# Tuning a minibinder against a Pontibacter N-acetyltransferase

The target is an N-acetyltransferase from Pontibacter, possibly one domain of a larger protein. The binder is a 73-residue minibinder with three helices.

Target sequence: MEFLIRLATPQDMPWINAQYRTVQFQESELHHEIILLATNGGQPAGMGRLVKVSDEVLELGGMFVCEPYRGSGLARKLVKALLEKAGPKTIYCLPFAHLRAFYESCGFEPVADHASVPGKVLEKWTWCNQTYPDKTLLLTQQT

Starting binder sequence: MTPEEREALLAQFRYDAEVFYRFLKLTGAPRYGPRPLTPEQEAEAARLRRIFVANKDDPRYREVAREVYGESN

A model of the two together, with the target as the first chain:
């Protein structure tokens, strides 16, 4: 499989948000997000996003891999591409617990001091744990 | 879990995802900022939320949800 990763365009957004709907994820929009789309032979294969929390803080999330491409290494390629787009920022991610080893292998680590986390990130983390069946972790990295 | 049980739980997950979508449309898709709601909108949001979170603690529902999520987060 050969994946091409590019910035999402407005024309991609209906498809992207239709996929998020199937997994109960919040919709994305291009205004305050960097959204990367992966394609295989011109067909959408997956995506991920960086959402601005503040000038120095981003959330990495919205990771979605289409079923035919699961286990192909696409999620890792998308995370690496998103981290490159992030630049020198503090990045949080809020993955389901079964993805811990994956995100730690991408350089994320558990947050040491929750008092240092922006309040809106803590609010989303709490909301996720009250909403989704799986436990949601709070991980970070400094790029 | 029987095939019939699995299909019923998948159908429930898809229904819950549609209720979640209605919740998002009602409340907005907040990006690190709340939207004010009227009391009527708050009541409807709470009603929708009770529906889509009702099964989250059932181990069989969690298994099906995890299959749907796959590598998603």
């Amino acid at each position: 499989m050969e994946f091409l990763i590019r910035l999402a365009t407005p024309q991609d957004m209906p498809w992207i948000n239709a996929q998020y709907r199937t997994v109960q994820f919040q919709e994305s929009e291009l205004h305050h997000e960097i959204i990367l789309l992966a394609t295989n032979g011109g067909q959408p294969a997956g995506m991920g996003r960086l959402v601005k929390v503040s000038d120095e803080v981003l959330e990495l999330g919205g990771m979605f891999v289409c079923e035919p491409y699961r286990g192909s290494g696409l999620a890792r390629k998308l995370v690496k591409a998103l981290l490159e787009k992030a630049g020198p920022k503090t990045i949080y991610c809020l993955p389901f617990a079964h993805l811990r080893a994956f995100y730690e292998s991408c350089g994320f680590e558990p947050v040491a001091d929750h008092a240092s986390v922006p309040g809106k990130v803590l609010e989303k983390w709490t909301w996720c744990n009250q909403t989704y069946p799986d436990k949601t972790l709070l991980l970070t990295q400094q790029t | 879990m029987t095939p019939e049980e699995r299909e019923a739980l998948l159908a429930q997950f898809r229904y819950d995802a549609e209720v979640f979508y209605r919740f998002l449309k009602l409340t907005g898709a907040p990006r690190y900022g709340p939207r004010p709601l009227t009391p009527e909108q708050e009541a409807e949001a709470a009603r929708l939320r009770r529906i889509f979170v009702a099964n989250k603690d059932d181990p069989r529902y969690r298994e099906v949800a995890r299959e749907v999520y796959g590598e998603s987060n």

The site on the target spans several segments. One runs from R21 to E27, passing from a helix into a loop. Another runs from K120 to D134 and includes W127, T131, Y132 and P133. Between them in sequence lie strand residues such as M63 and F64, and a patch around F96 and H98. The binder's first helix lies mainly along the first segment, its second and third helices meet the region around P133, and its tail reaches M63.

All the structures and effects on binding described here are computed, and nothing has been measured. Each variant carries one mutation and is compared with the parent sequence, the best design up to that point.

1. S to G at position 72, in the binder's tail, leaves predicted affinity about the same. Serine packs against target F25 and F64, whereas glycine only grazes F25, M63, F96 and L99. Binder R62 and R66 pick up packing on target D134 while a few other contacts fade. The serine side chain appears dispensable, but removing it brings no advantage, so the parent stays.

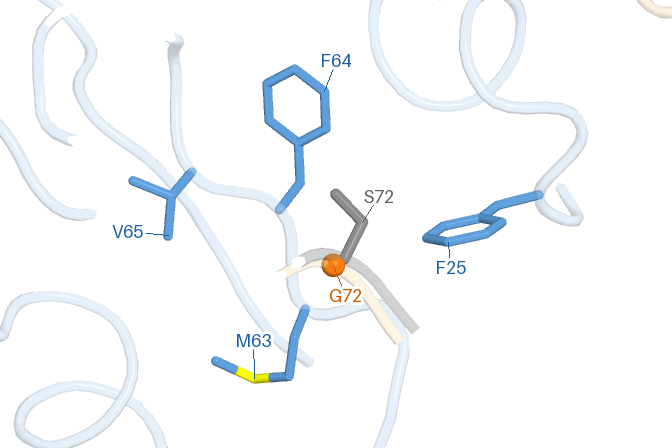
S to G at position 72, with the old side chain in gray, the new residue in orange and target F25, M63, F64 and V65 in blue. These views use one predicted model apiece and draw its polar contacts as dashes; the discussion ignores those that don't recur across predictions.

2. P to G at position 30, in the loop after the first helix, is expected to enhance affinity. Proline hardly reaches target Q26, while glycine makes a backbone hydrogen bond to target K124. Glycine has the backbone NH that proline lacks and allows more conformations, which may let the loop settle against the target. Binder F20 also gains packing on target T131 and Y132, though it leaves F25. This variant becomes the parent sequence.

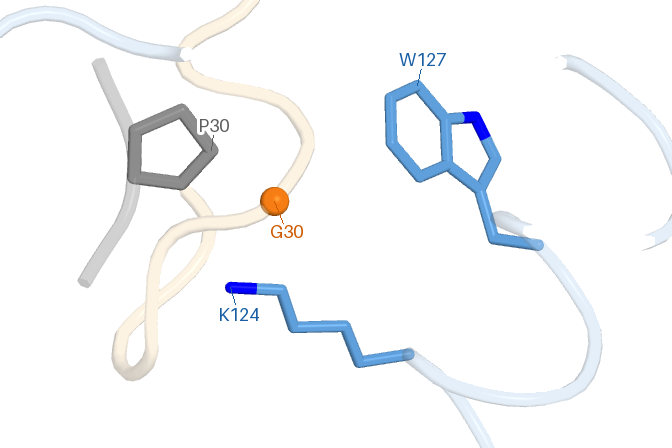
P to G at position 30 near target K124 and W127, with the old binder overlaid on the new pose.

3. R to A at position 49, in the second helix, ranks far lower. Arginine hydrogen-bonds to target T131 and to the backbone of Q130, and alanine's methyl group can do neither. It sits against target L122 and E123 instead, which suggests that the binder has shifted. Binder L24 and R31 lose their contacts with target Q26, and R31 loses its salt bridge to E33. The arginine probably helps hold the whole pose, and it is kept.

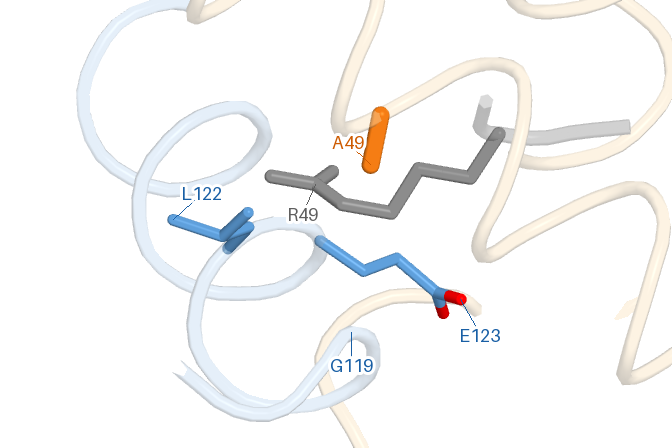
R to A at position 49 with target G119, L122 and E123, the old binder superposed on the new pose.

4. With F to E at position 13, in the first helix, predicted affinity is far lower. Phenylalanine packs against target Q24 in the parent. The glutamate variant yields no reliable binding pose, so its contacts cannot be interpreted. Replacing a broad nonpolar ring with a charge may disturb the interface, the binder's own fold or both. F13 stays.

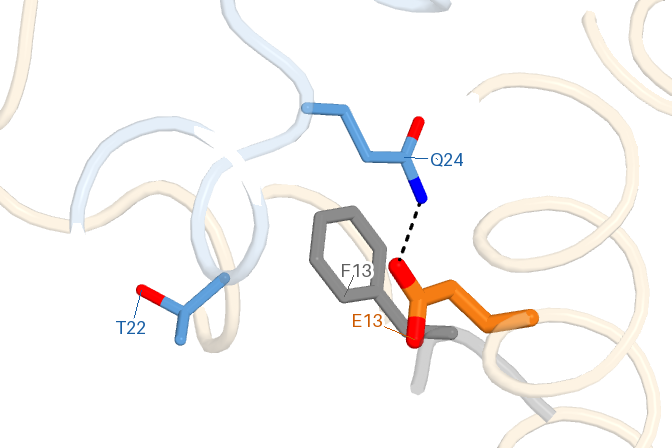
F to E at position 13 beside target T22 and Q24.

5. Y to H at position 69, in the third helix, is expected to reduce affinity. Tyrosine packs on target V23 and F96 and hydrogen-bonds to Q24. Histidine retains those packing partners but bonds to the backbone of V23 instead. Far along the chain, binder R31 loses its links to target Q26 and E33. A smaller, more polar ring may fill this partly hydrophobic spot less well, and the mutation is dropped.

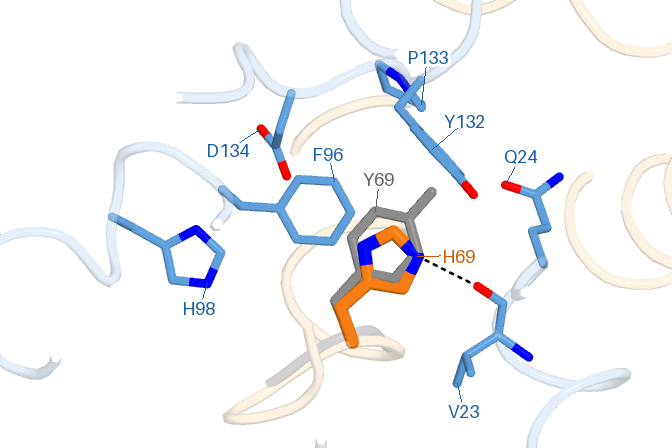
Y to H at position 69 among target V23, Q24, F96, H98 and Y132 to D134.

6. F to M at position 20, in the first helix, ranks higher. Phenylalanine contacts target Q24, W127, T131 and Y132, and methionine keeps all of these except T131. One turn along the helix, binder L24 gains a backbone hydrogen bond to target Q26, while binder Y21 loses its packing on E27. A flexible nonpolar chain may fit between the target's aromatic rings more comfortably than a rigid ring does. The new parent sequence carries both G30 and M20.

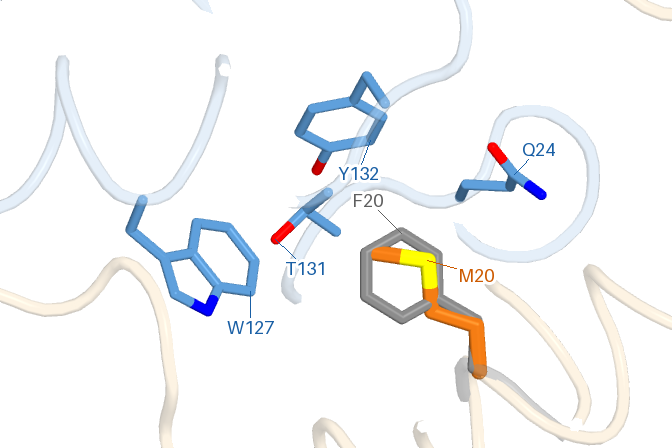
F to M at position 20 with target Q24, W127, T131 and Y132.

7. Predicted affinity is much lower with L to V at position 24, also in the first helix. Leucine packs on both Q26 and W127 of the target, with its backbone bonded to Q26. The shorter valine reaches only W127. The following binder loop suffers too, as G30 loses its bond to target K124 and R31 its salt bridge to E33. Leucine's ability to span both target residues seems important, and it is retained.

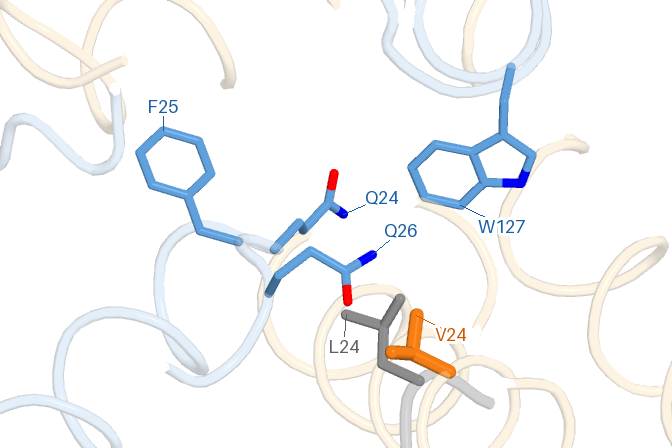
L to V at position 24 near target Q24, F25, Q26 and W127.

8. R to L at position 66, in the third helix, ranks level with the parent. Arginine packs on target H98 and forms a salt bridge with D134, whereas leucine simply rests against D134. Binder K56 gains contact with target Y132, and binder R62 loses a hydrogen bond to the backbone of P133. The salt bridge seems to contribute little, as is common for charge pairs exposed to water. The parent is unchanged.

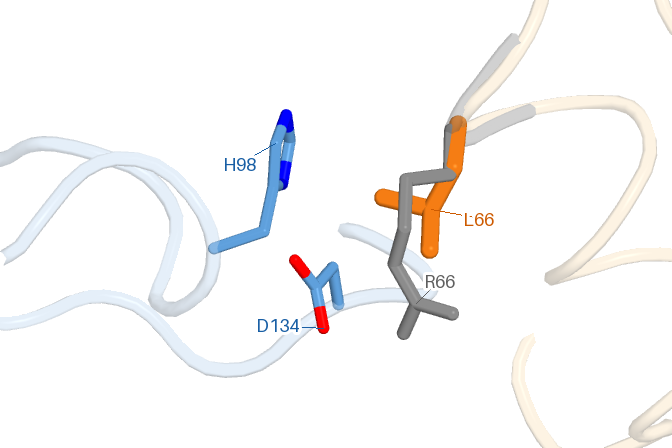
R to L at position 66 next to target H98 and D134.

9. L to Q at position 24 is expected to reduce affinity sharply. Glutamine keeps leucine's packing on target Q26 but loses W127, the reverse of valine's pattern. Binder M20 also comes away from W127, and binder R31 loses its bonds to target E27 and E33. Taken together, the two substitutions suggest that this position needs both enough reach and a nonpolar tip to lie against the tryptophan. Leucine stays.

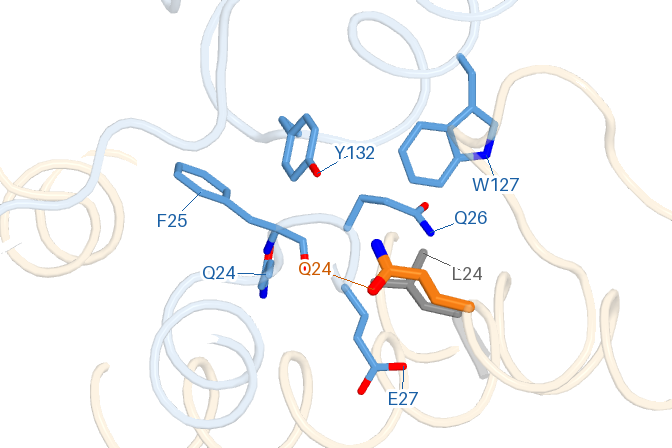
L to Q at position 24 with target Q24 to E27, W127 and Y132.

10. A to F at position 17, in the first helix, ranks lower. Alanine only brushes target R21, T22 and Q24, while phenylalanine packs on P133, across the site. Binder F13 and M20 both lose target Q24, and the salt bridge between binder E18 and target R21 breaks. Binder Y21 moves onto target Q24 and F25. The large ring appears to push the helix out of position, so it is not carried forward.

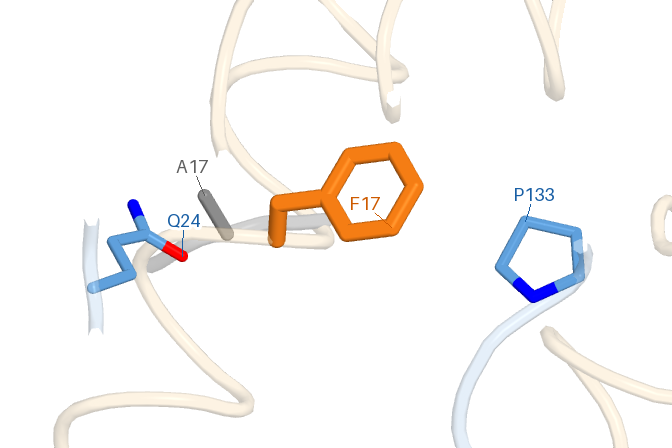
A to F at position 17 with target Q24 and P133, the old binder laid over the new pose.

11. A to S at position 17 makes no real difference to predicted affinity. Serine turns alanine's glancing contact into a hydrogen bond with target Q24, and binder Y21 gains one to target E27. A small side chain evidently fits here, but the new bonds may only repay the cost of pulling polar groups out of water. The parent keeps alanine.

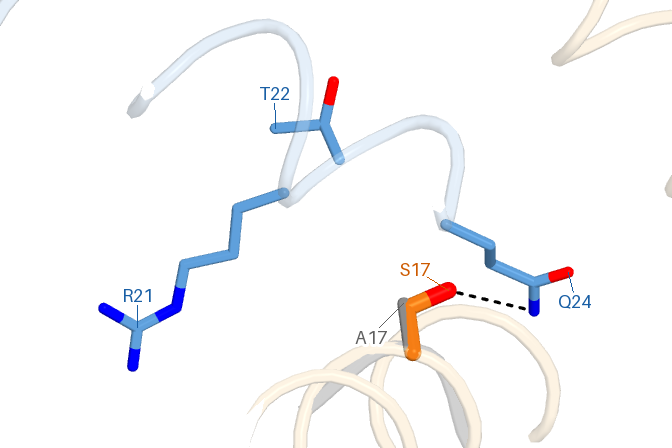
A to S at position 17 beside target R21, T22 and Q24.

12. The variant with Y to W at position 69 ranks about the same as the parent. Tryptophan keeps tyrosine's packing on target V23, F96 and P133 and extends it to F25, H98, Y132 and D134. Like histidine, it exchanges the hydrogen bond to target Q24 for one to the V23 backbone, so that exchange alone is unlikely to explain histidine's lower rank. A large aromatic ring seems to suit the spot, but the wider contact brings no net gain and tyrosine remains.

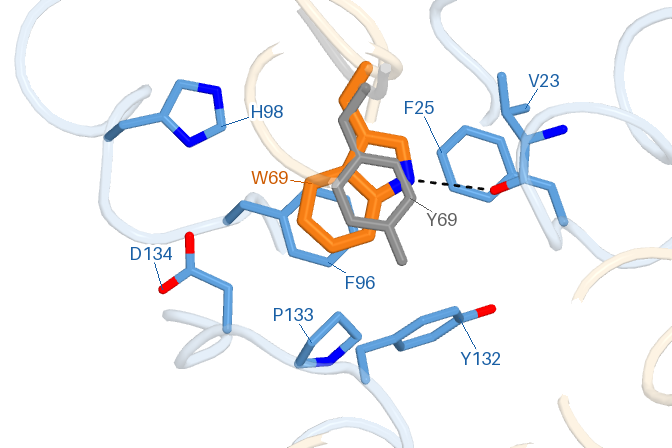
Y to W at position 69 surrounded by target V23, F25, F96, H98 and Y132 to D134.

13. F to H at position 52, in the second helix, has little effect on predicted affinity. Phenylalanine makes only marginal contact with target T131. Histidine packs on it and hydrogen-bonds to target Q24, but binder Y69 loses its own bond to Q24, and binder A65 loses contact with target P133. The gains and losses may cancel, and the mutation is not kept.

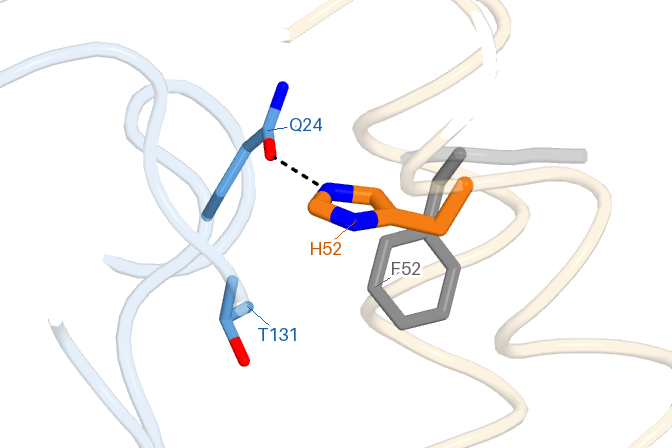
F to H at position 52 with target Q24 and T131.

14. V to M at position 68, near the end of the third helix, leaves the ranking essentially unchanged. The backbones of binder V68 and E67 both hydrogen-bond to target R70 in the parent. With methionine both bonds disappear, and the residue only skims target V23 and R70. Those bonds therefore look nonessential, and the longer side chain finds little to pack on. Valine stays.

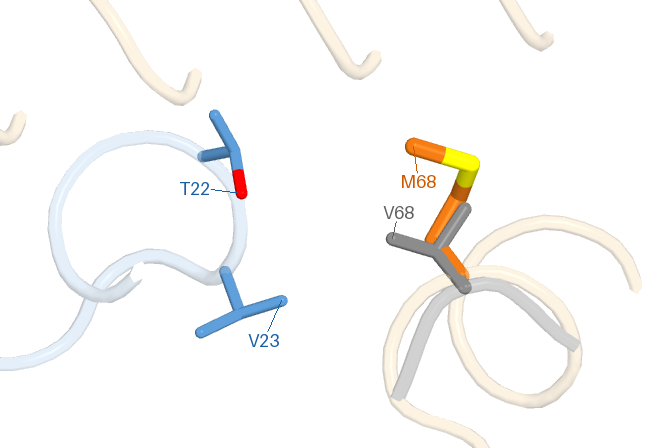
V to M at position 68 near target T22 and V23.

15. A to L at position 65, in the third helix, is expected to reduce affinity greatly. Alanine packs directly on target P133, as do binder Y61, R62 and Y69 around it. With leucine, no dependable pose emerges. A likely explanation is that the helix lies too close to the proline to admit a bulky side chain. The parent keeps A65.

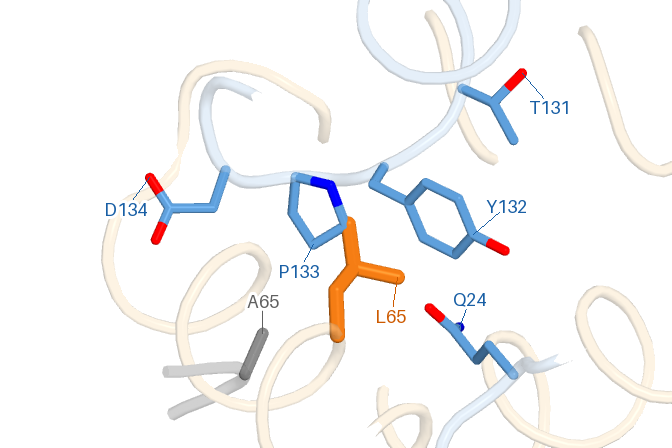
A to L at position 65 with target Q24 and T131 to D134, the variant overlaid on the parent's pose.

16. Predicted affinity holds steady with F to L at position 23, in the first helix. Both side chains make only faint contact with target W127. Nearby, the backbone bonds to target Q26 rearrange, with binder G30 gaining one as L24 and A29 lose theirs. This position seems to sit at the edge of the interface, where either nonpolar residue serves. The parent stands.

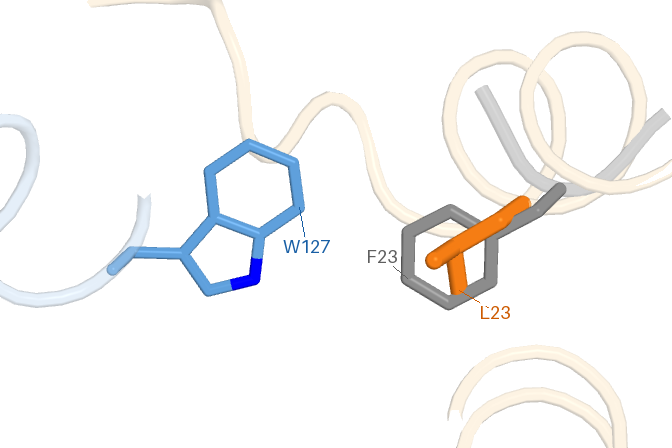
F to L at position 23 beside target W127.

17. F to I at position 13 ranks lower. Isoleucine loses phenylalanine's packing on target Q24 and forms no consistent target contact of its own. The setback is milder than with glutamate, which suggests that nonpolar character helps here but that the ring's reach or flat face matters too. Phenylalanine is retained.

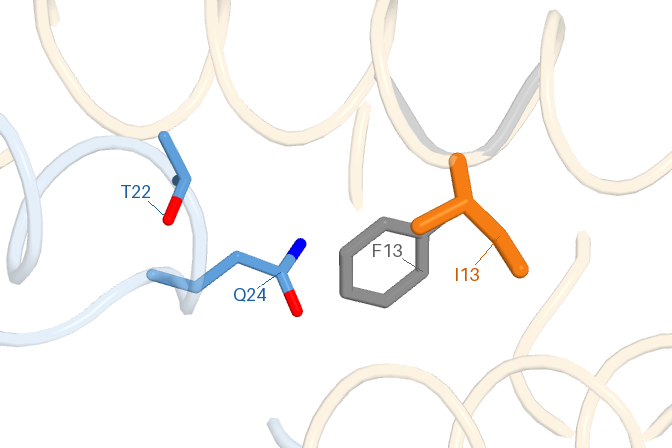
F to I at position 13 near target T22 and Q24.

The best design overall is variant 6, which combines P to G at position 30 with F to M at position 20. It ranks far higher than the starting binder, and its interface is predicted with confidence.

Final binder sequence: MTPEEREALLAQFRYDAEVMYRFLKLTGAGRYGPRPLTPEQEAEAARLRRIFVANKDDPRYREVAREVYGESN

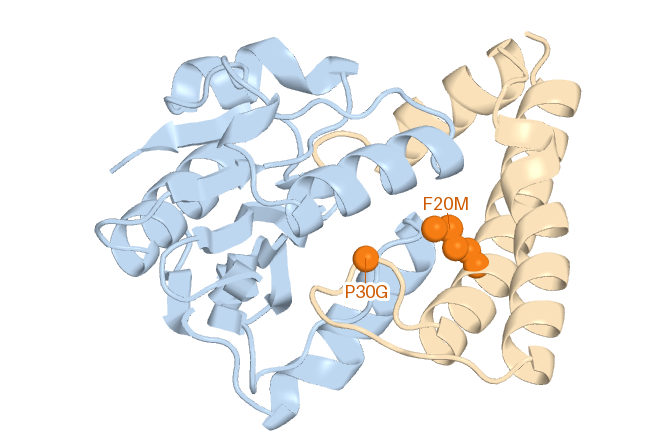
The final complex, with the target in pale blue, the binder in pale orange and the mutated residues as orange spheres.

## What this target wants from a binder

Along the binder's first helix, the predictions favor nonpolar side chains of particular shapes. These are phenylalanine at 13 against target Q24, methionine at 20 against Q24, W127 and Y132, and leucine at 24 spanning Q26 and W127. In the following loop, they favor glycine over proline at 30, where the backbone bonds to target K124. Binder R31 and Y32 also make extensive contacts, with target E33 and the patch around E59 respectively, but neither is tested by mutation.

On the other helices, the predictions favor arginine at binder position 49, bonding to target Q130 and T131, and a large aromatic residue at 69, either tyrosine or tryptophan, against target V23 and F96. They favor small residues at two seemingly tight spots: alanine or serine at 17, and alanine at 65 against target P133. Binder positions 23, 52, 66, 68 and 72 each tolerate the one substitution tried.

The changes to avoid, according to these models, are bulk at 17 or 65, a shorter or polar side chain at 24, a smaller polar ring at 69, and loss of the ring at 13 or the arginine at 49. Extra contacts alone do not ensure higher predicted affinity. Both gains come from more flexible residues near target W127, and both coincide with a new backbone hydrogen bond across the interface.